Engineer: The target is a nuclear transport factor 2 family protein from Dermabacter.

Target sequence: MTQNPSHDSSSLSRDEDKRLRELAEALQLDVQDFTAEWDAFTAVFTVADGLDGLTLQQVDPIFYLKNGAFTHGVFSRKILEVPVVRYVEARSHDRPFDIAVVFFTYDAETKGIETRVFWDNEAVTFLVTPDTWTSVAQVANPYREKKA

Starting minibinder sequence: MKYLLKAYLEKDGVHTYLSEKDVEFSDEELAGDIFDLGYDVADIIIDELGIDLDPDGFYVNASGQLDKDLSKLDEMKFMFIDGKNAYLVTLIKQ

Predicted starting complex, target first:
Amino acid sequence: MTQNPSHDSSSLSRDEDKRLRELAEALQLDVQDFTAEWDAFTAVFTVADGLDGLTLQQVDPIFYLKNGAFTHGVFSRKILEVPVVRYVEARSHDRPFDIAVVFFTYDAETKGIETRVFWDNEAVTFLVTPDTWTSVAQVANPYREKKA
Amino acid sequence: MKYLLKAYLEKDGVHTYLSEKDVEFSDEELAGDIFDLGYDVADIIIDELGIDLDPDGFYVNASGQLDKDLSKLDEMKFMFIDGKNAYLVTLIKQ
């Protein structure tokens, strides 16, 4: 009866949980291709309208070591687009939005998955650019110790 | 419209200068999606600057993702990542 430590599964509907598992499965090939040592990763997904509906605009995987080091990896946008868009649509609950940013975090030791979804103006604060990627990596770091 | 293109090798937050080139983009190119412009930029650094970026296996992230008229930006930045190297490329309006 204890709380599930991998993510707060009580906060997701069955459909959302299904889409999250499908997304996690789609990530496996890209994660296996990352050859450096890592303890966790956060994949940052940027989803917005394209010509034919929602598209995955950008995917920015960031791999972390517990010592605070991190590096930017490469995931396949083509393979990930459908499962990411489906997950975002499920999390939207049919509410309109212009842009979404997803933090998908996986811990290799616990095999835990946690996600956060940011919408519109909040999503804009987490857009990954050449200027912001290290700041976003620090925010998305599952090992970052927060200090007041 | 004319820009100075500068390319750097990106490693661990350190930018190592590689090369630069004066480039020009049409109004049509600047009215489009910054990622479409990014692929044109990638072609330039590969074909004209000889930078070792995999033309079929790279990602681009960019400043100005929400801008619909890129001609209004004084500077645009791209990061190209191919699993081996990362490159920072800047376009600075002349």
């Amino acid at each position: 009866m204890t709380q599930n430590p991998s993510h707060d599964s009580s906060s997701l509907s069955r459909d959302e949980d299904k889409r999250l598992r499908e997304l996690a499965e789609a990530l496996q090939l890209d994660v296996q291709d990352f050859t450096a040592e890592w303890d966790a990763f956060t994949a940052v997904f940027t989803v917005a309208d394209g010509l034919d509906g929602l598209t995955l605009q950008q995917v920015d995987p960031i791999f972390y070591l517990k010592n605070g080091a991190f590096t930017h990896g490469v995931f396949s946008r083509k393979i990930l687009e459908v499962p990411v868009v489906r997950y975002v649509e499920a999390r939207s609950h049919d509410r309109p939005f212009d842009i979404a940013v997803v933090f998908f975090t996986y811990d290799a030791e616990t095999k835990g998955i946690e996600t956060r979804v940011f919408w519109d103006n909040e999503a804009v604060t987490f857009l990954v650019t050449p200027d912001t990627w290290t700041s976003v990596a620090q925010v998305a770091n599952p090992y970052r110790e927060k200090k007041a | 419209m004319k820009y100075l293109l500068k390319a750097y090798l990106e490693k661990d937050g350190v930018h190592t200068y590689l090369s630069e080139k004066d480039v020009e983009f049409s109004d049509e190119e600047l009215a489009g999606d910054i990622f479409d412009l990014g692929y044109d930029v990638a072609d330039i650094i590969i074909d004209e600057l000889g930078i070792d970026l995999d033309p079929d296996g790279f990602y681009v992230n960019a400043s100005g993702q929400l801008d619909k008229d890129l001609s209004k930006l004084d500077e645009m930045k791209f990061m190209f990542i191919d699993g081996k190297n990362a490159y920072l490329v800047t376009l600075i309006k002349q």

Analyst: Every structure and binding effect we discuss is a computed prediction, not a measurement.

Engineer: What does G57Y do in a loop of the binder?

Analyst: Computed binding goes down. The glycine has no steady target contact, and the tyrosine variant cannot be placed reliably, so contacts don't explain the drop. The starting design remains the parent, our best so far.

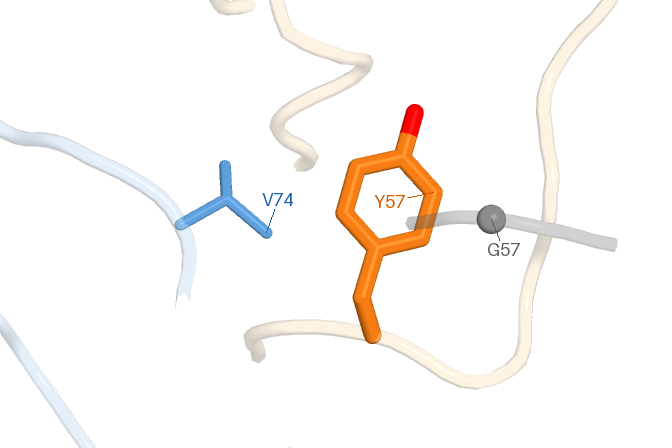
G57Y overlaid on the parent's pose near target V74, with the old side chain gray, the new one orange and target residues blue. Here and below, any dashes link polar atoms that lie close in one sampled model; the discussion ignores those that don't recur across predictions.

Engineer: What about D40K in helix 2, Y59N and N61L in strand 3, and Q65F in a loop?

Analyst: The set is computed to be unfavorable, with an uncertain pose. In the parent, Y59 rests against target V59, N61 hydrogen-bonds to target D60, and Q65 to the backbone of target V128. Leucine and phenylalanine side chains cannot make those bonds, which may contribute.

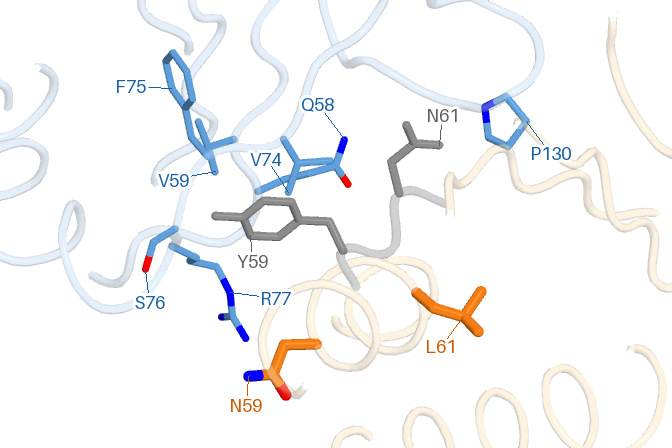
N61L and Y59N overlaid on the parent's pose, near target Q58, V59 and F75.

Engineer: And F35I with M79F?

Analyst: Computed binding drops. Binder F35, in helix 2, lies against target Q58, and binder M79, in strand 4, against target P130. Changing their shapes may spoil the fit, though there is no dependable pose to confirm it.

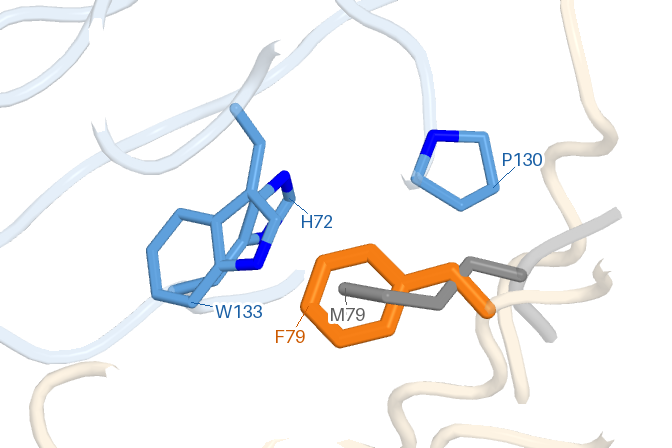
M79F beside target H72, P130 and W133.

Engineer: How does M79Y fare alongside V60N?

Analyst: This pair is also computed to be unfavorable, and its placement is unclear. Binder V60, in strand 3, only grazes target Q58. Flexible methionine may suit target P130 better than either aromatic ring, but neither substitution appears alone.

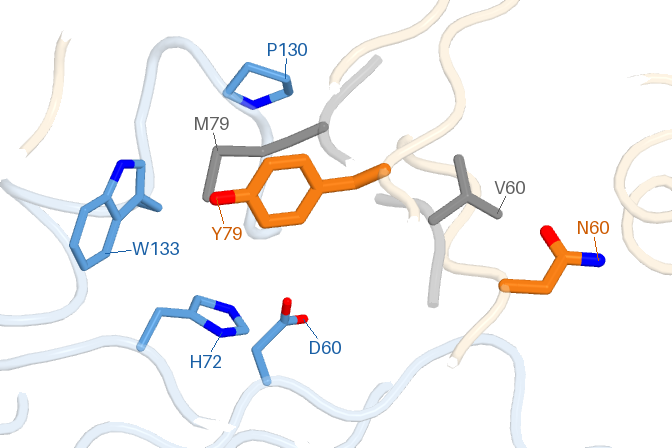
M79Y and V60N with target D60, H72, P130 and W133.

Engineer: What happens with A62N, Q65N, I81K and G83W?

Analyst: Computed binding goes down, with no reliable pose. Binder A62 and G83 make only glancing contacts, but I81, in strand 4, sits against target H72 and V74. Adding charge there could hurt, as could shortening the glutamine that reaches target V128.

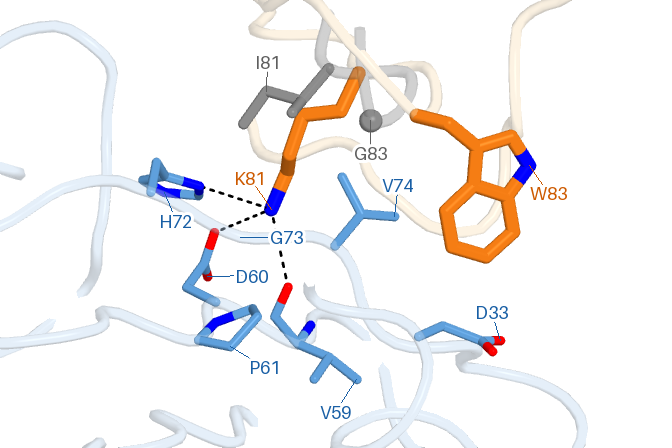
I81K and G83W near target D33, H72 and V74.

Engineer: And T16E, N61L, A62V and Q65K?

Analyst: Together they are computed to be unfavorable. Binder T16 has no steady contact, so losing the amides that bond to target D60 and V128 seems a likelier cause. The new contacts are uncertain.

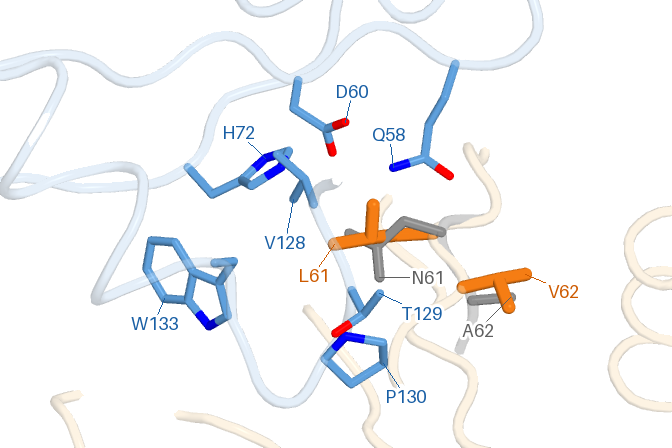
N61L and A62V overlaid on the parent's pose, near target D60, T129 and P130.

Engineer: Suppose we combine S63H, Q65V, L66K and K77W.

Analyst: Computed binding falls, and the pose is unresolved. The binder's loop residue L66 normally nestles against target V124 and L127, while K77, in strand 4, forms a salt bridge with target D131. The variant puts charge at a hydrophobic contact and removes it from a charged pair, both plausible costs.

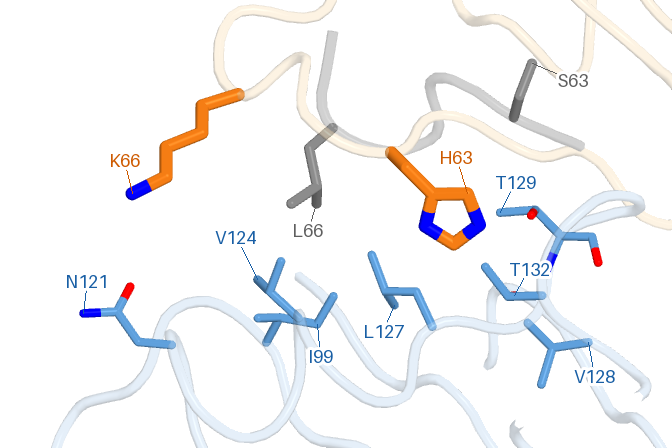
L66K and S63H overlaid on the parent's pose, near target V124, L127 and T129.

Engineer: What about Y59N with A62G, both in strand 3?

Analyst: Computed binding goes up sharply, and this becomes the parent. Binder N59 keeps the contact with target V59, adds one with V74 and hydrogen-bonds to the F75 backbone. Binder Y39 also gains a hydrogen bond to target R77, while position 62 still only brushes the target. A compact amide that pairs with backbone probably suits this spot, although Y59N is not isolated and did not rescue the earlier combination.

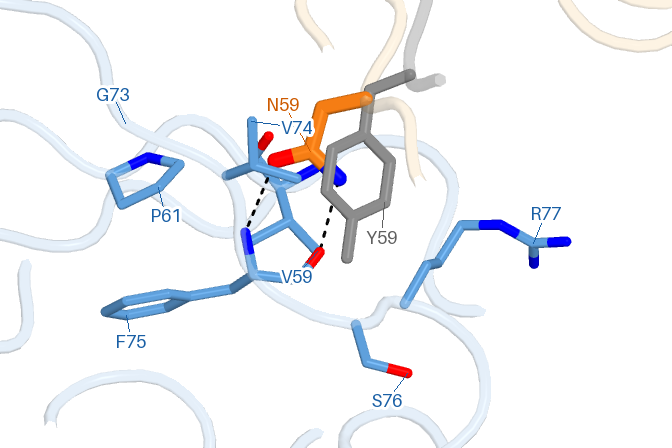
Y59N among target V59, V74, F75 and R77.

Engineer: From there, what do F35Y, Y39D, N61H and L66W do?

Analyst: They are computed to be strongly unfavorable. Binder Y35 adds a hydrogen bond to target Q58, and H61 keeps the one to target D60, but D39 loses the bond to target R77. The bulky W66 leaves target V124 for D98 and I99, and binder Q65 loses its bonds to target Q58 and V128. The losses apparently outweigh the additions.

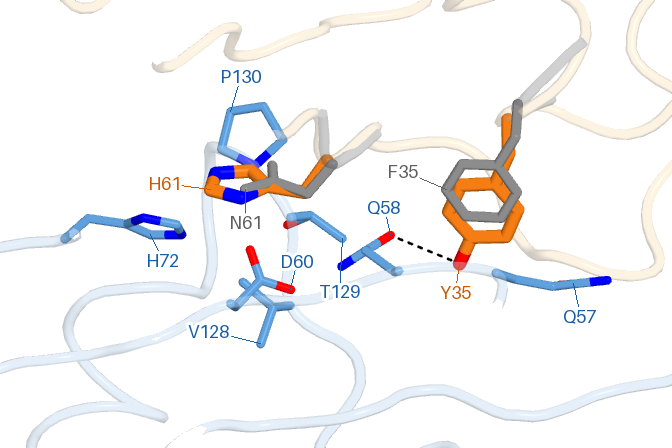
N61H and F35Y with target Q57, Q58 and D60.

Engineer: And N59R with F78H?

Analyst: Computed binding goes far down, leaving no trustworthy pose. Arginine may be too long for the site where asparagine bonds to target F75. Binder F78 hardly meets target P130, but replacing it could disturb the binder's own packing.

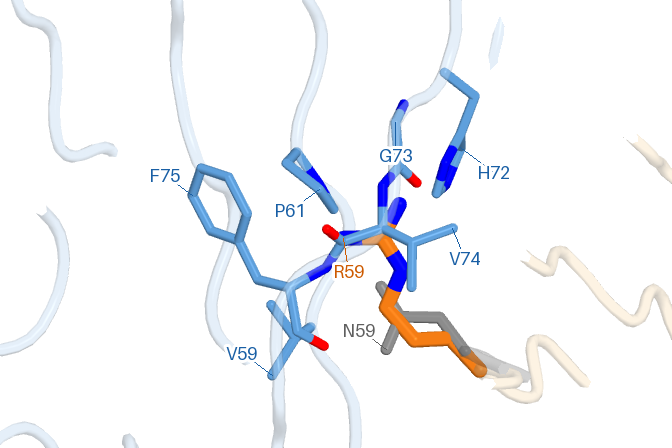
N59R overlaid on the parent's pose, near target V59, V74 and F75.

Engineer: What comes of E10V, G57Y, G62A and D67A?

Analyst: This variant is computed to be favorable, and all four carry forward, restoring alanine at 62. Binder Y57 now lies against target V74 and hydrogen-bonds to its backbone, while binder I81 loses its contact there. Positions 10, 62 and 67 contact little or nothing, making tyrosine the likeliest contributor. Since G57Y alone is computed to hurt the starting design, any benefit seems to depend on context, perhaps the smaller neighbor at 59.

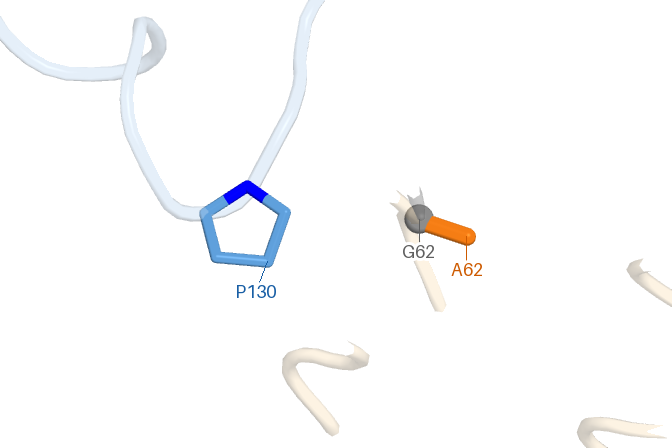
G62A beside target P130.

Engineer: What does F78M do alone, in strand 4?

Analyst: Computed binding goes down. Either side chain only skims target P130. Binder I81 regains target V74 and binder Q65 loses its contact with target L127, suggesting an indirect effect through the binder's packing.

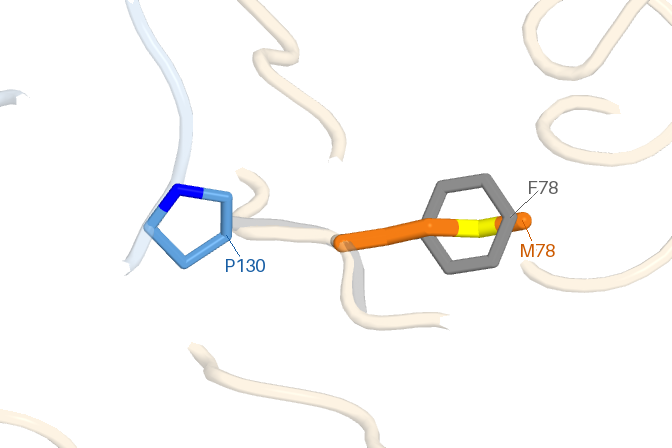
F78M beside target P130.

Engineer: And N59D?

Analyst: That is computed to be highly unfavorable. Aspartate keeps the hydrogen bond to the target's F75 backbone but loses the packing against V74, and binder Q65 again loses target L127. Aspartate and asparagine are similar in size, so I infer that charge is poorly tolerated here, which also fits the arginine variant.

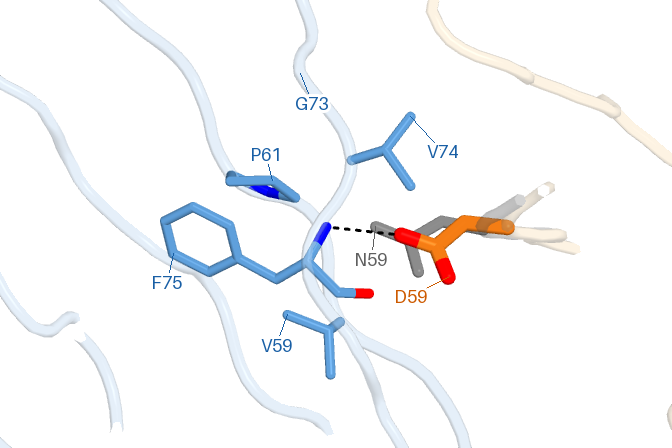
N59D near target V59, V74 and F75.

Engineer: How about G83K, in a loop?

Analyst: Computed binding rises, giving a new parent. Where glycine merely grazes target V74, lysine reaches target D33 and forms a salt bridge. Binder Y57 also gains a hydrogen bond to target D30 and contact with F75. A long, positive side chain appears well matched to this acidic patch.

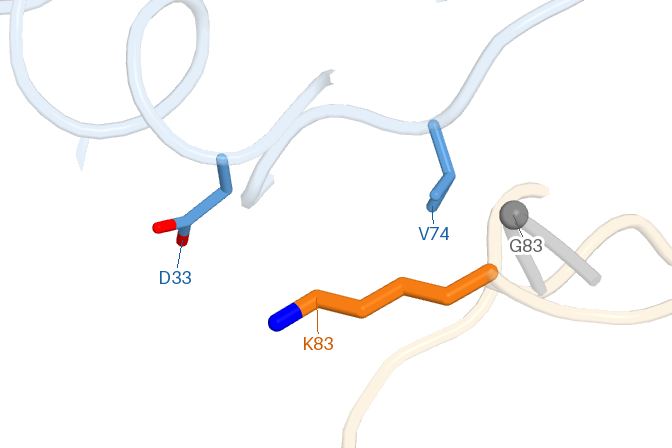
G83K with target D33 and V74.

Engineer: What does Y57N do to that parent?

Analyst: Computed binding drops steeply. Tyrosine bonds to target D30 and the V74 backbone while lying across V74, F75 and S76. Asparagine scarcely reaches V74, and the pose shifts. In this setting, the ring's surface and reach both seem important.

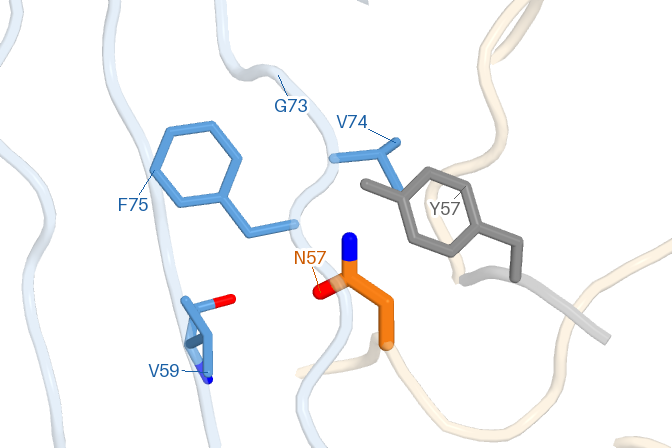
Y57N near target V74 and F75, with the parent overlaid on the new pose.

Engineer: And Y57N together with H15A, N61L and K72E?

Analyst: The combination is computed to be very unfavorable, and cannot be placed with confidence. Binder H15 and K72 have no steady contacts. Y57N is already costly in the predictions, and removing the bond from binder N61 to target D60 may add to that.

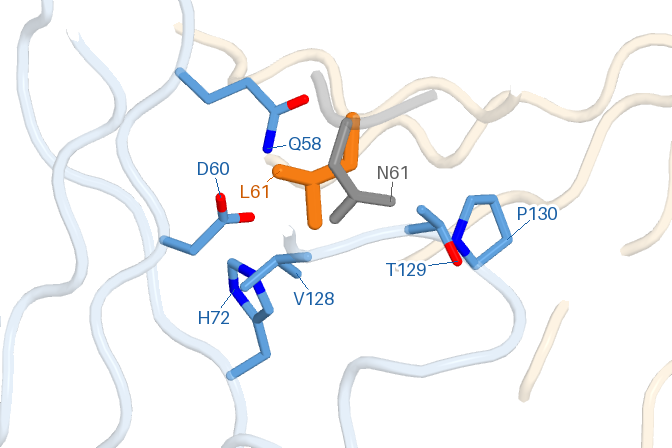
N61L overlaid on the parent's pose, near target D60, V128 and T129.

Engineer: What about Y39R and V60S?

Analyst: Computed binding goes down a long way. In helix 2, tyrosine's hydrogen bond to target R77 gives way to a positive charge close to that arginine, so repulsion is plausible. Binder position 60 remains a marginal contact, though binder N59 loses target V59, and serine may share the blame.

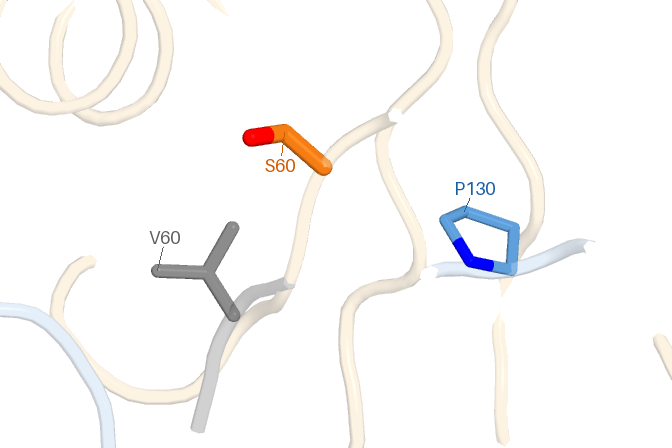
V60S near target P130, with the parent overlaid on the new pose.

Engineer: And Y57K, A62Y, S63G and Q65L?

Analyst: They are computed to be strongly unfavorable. Binder K57 forms salt bridges with target D30 and D33, and Y62 gains a backbone hydrogen bond with target Q58. However, the old ring's contacts with target F75 and S76 disappear, as does its bond to V74, and L65 cannot keep glutamine's bonds to target Q58 and V128. The new charge pairs apparently fail to compensate.

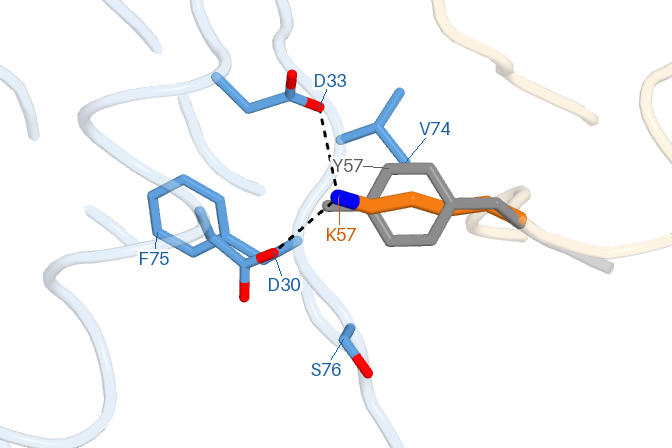
Y57K with target D30, D33, V74, F75 and S76.

Engineer: Which design ranks best overall?

Analyst: The one carrying E10V, G57Y, Y59N, D67A and G83K. Its computed binding is far above the starting design's, and its interface is confidently predicted.

Its sequence: MKYLLKAYLVKDGVHTYLSEKDVEFSDEELAGDIFDLGYDVADIIIDELGIDLDPDYFNVNASGQLAKDLSKLDEMKFMFIDKKNAYLVTLIKQ

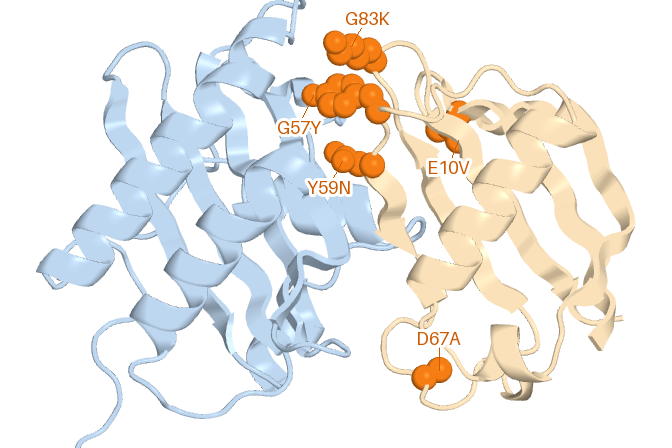
The whole final complex, with the target pale blue, the binder pale orange and side chains that differ from the start as orange spheres.

Engineer: So what does this target want from a binder?

Analyst: Along the target's V74 to S76 loop, the predictions favor a small, neutral asparagine at binder position 59 and, alongside it, tyrosine at 57. They also favor lysine at 83 for target D33 and tyrosine at 39 for target R77.

The best design keeps amides at 61 and 65 for hydrogen bonds to target D60, Q58 and V128, and lysine at 77 for target D131. Its hydrophobic contacts put F35 against target Q57 and Q58, L66 against target V124 and L127, I81 against target H72, and M79 and L88 against target P130. Support for these is less direct, since none is substituted alone.

The predictions argue against charge at 59, trading the established ring at 57 for a short side chain, and methionine in place of binder F78. Combined substitutions also suggest avoiding positive charge beside target R77 and hydrophobic replacements for the amides at 61 and 65.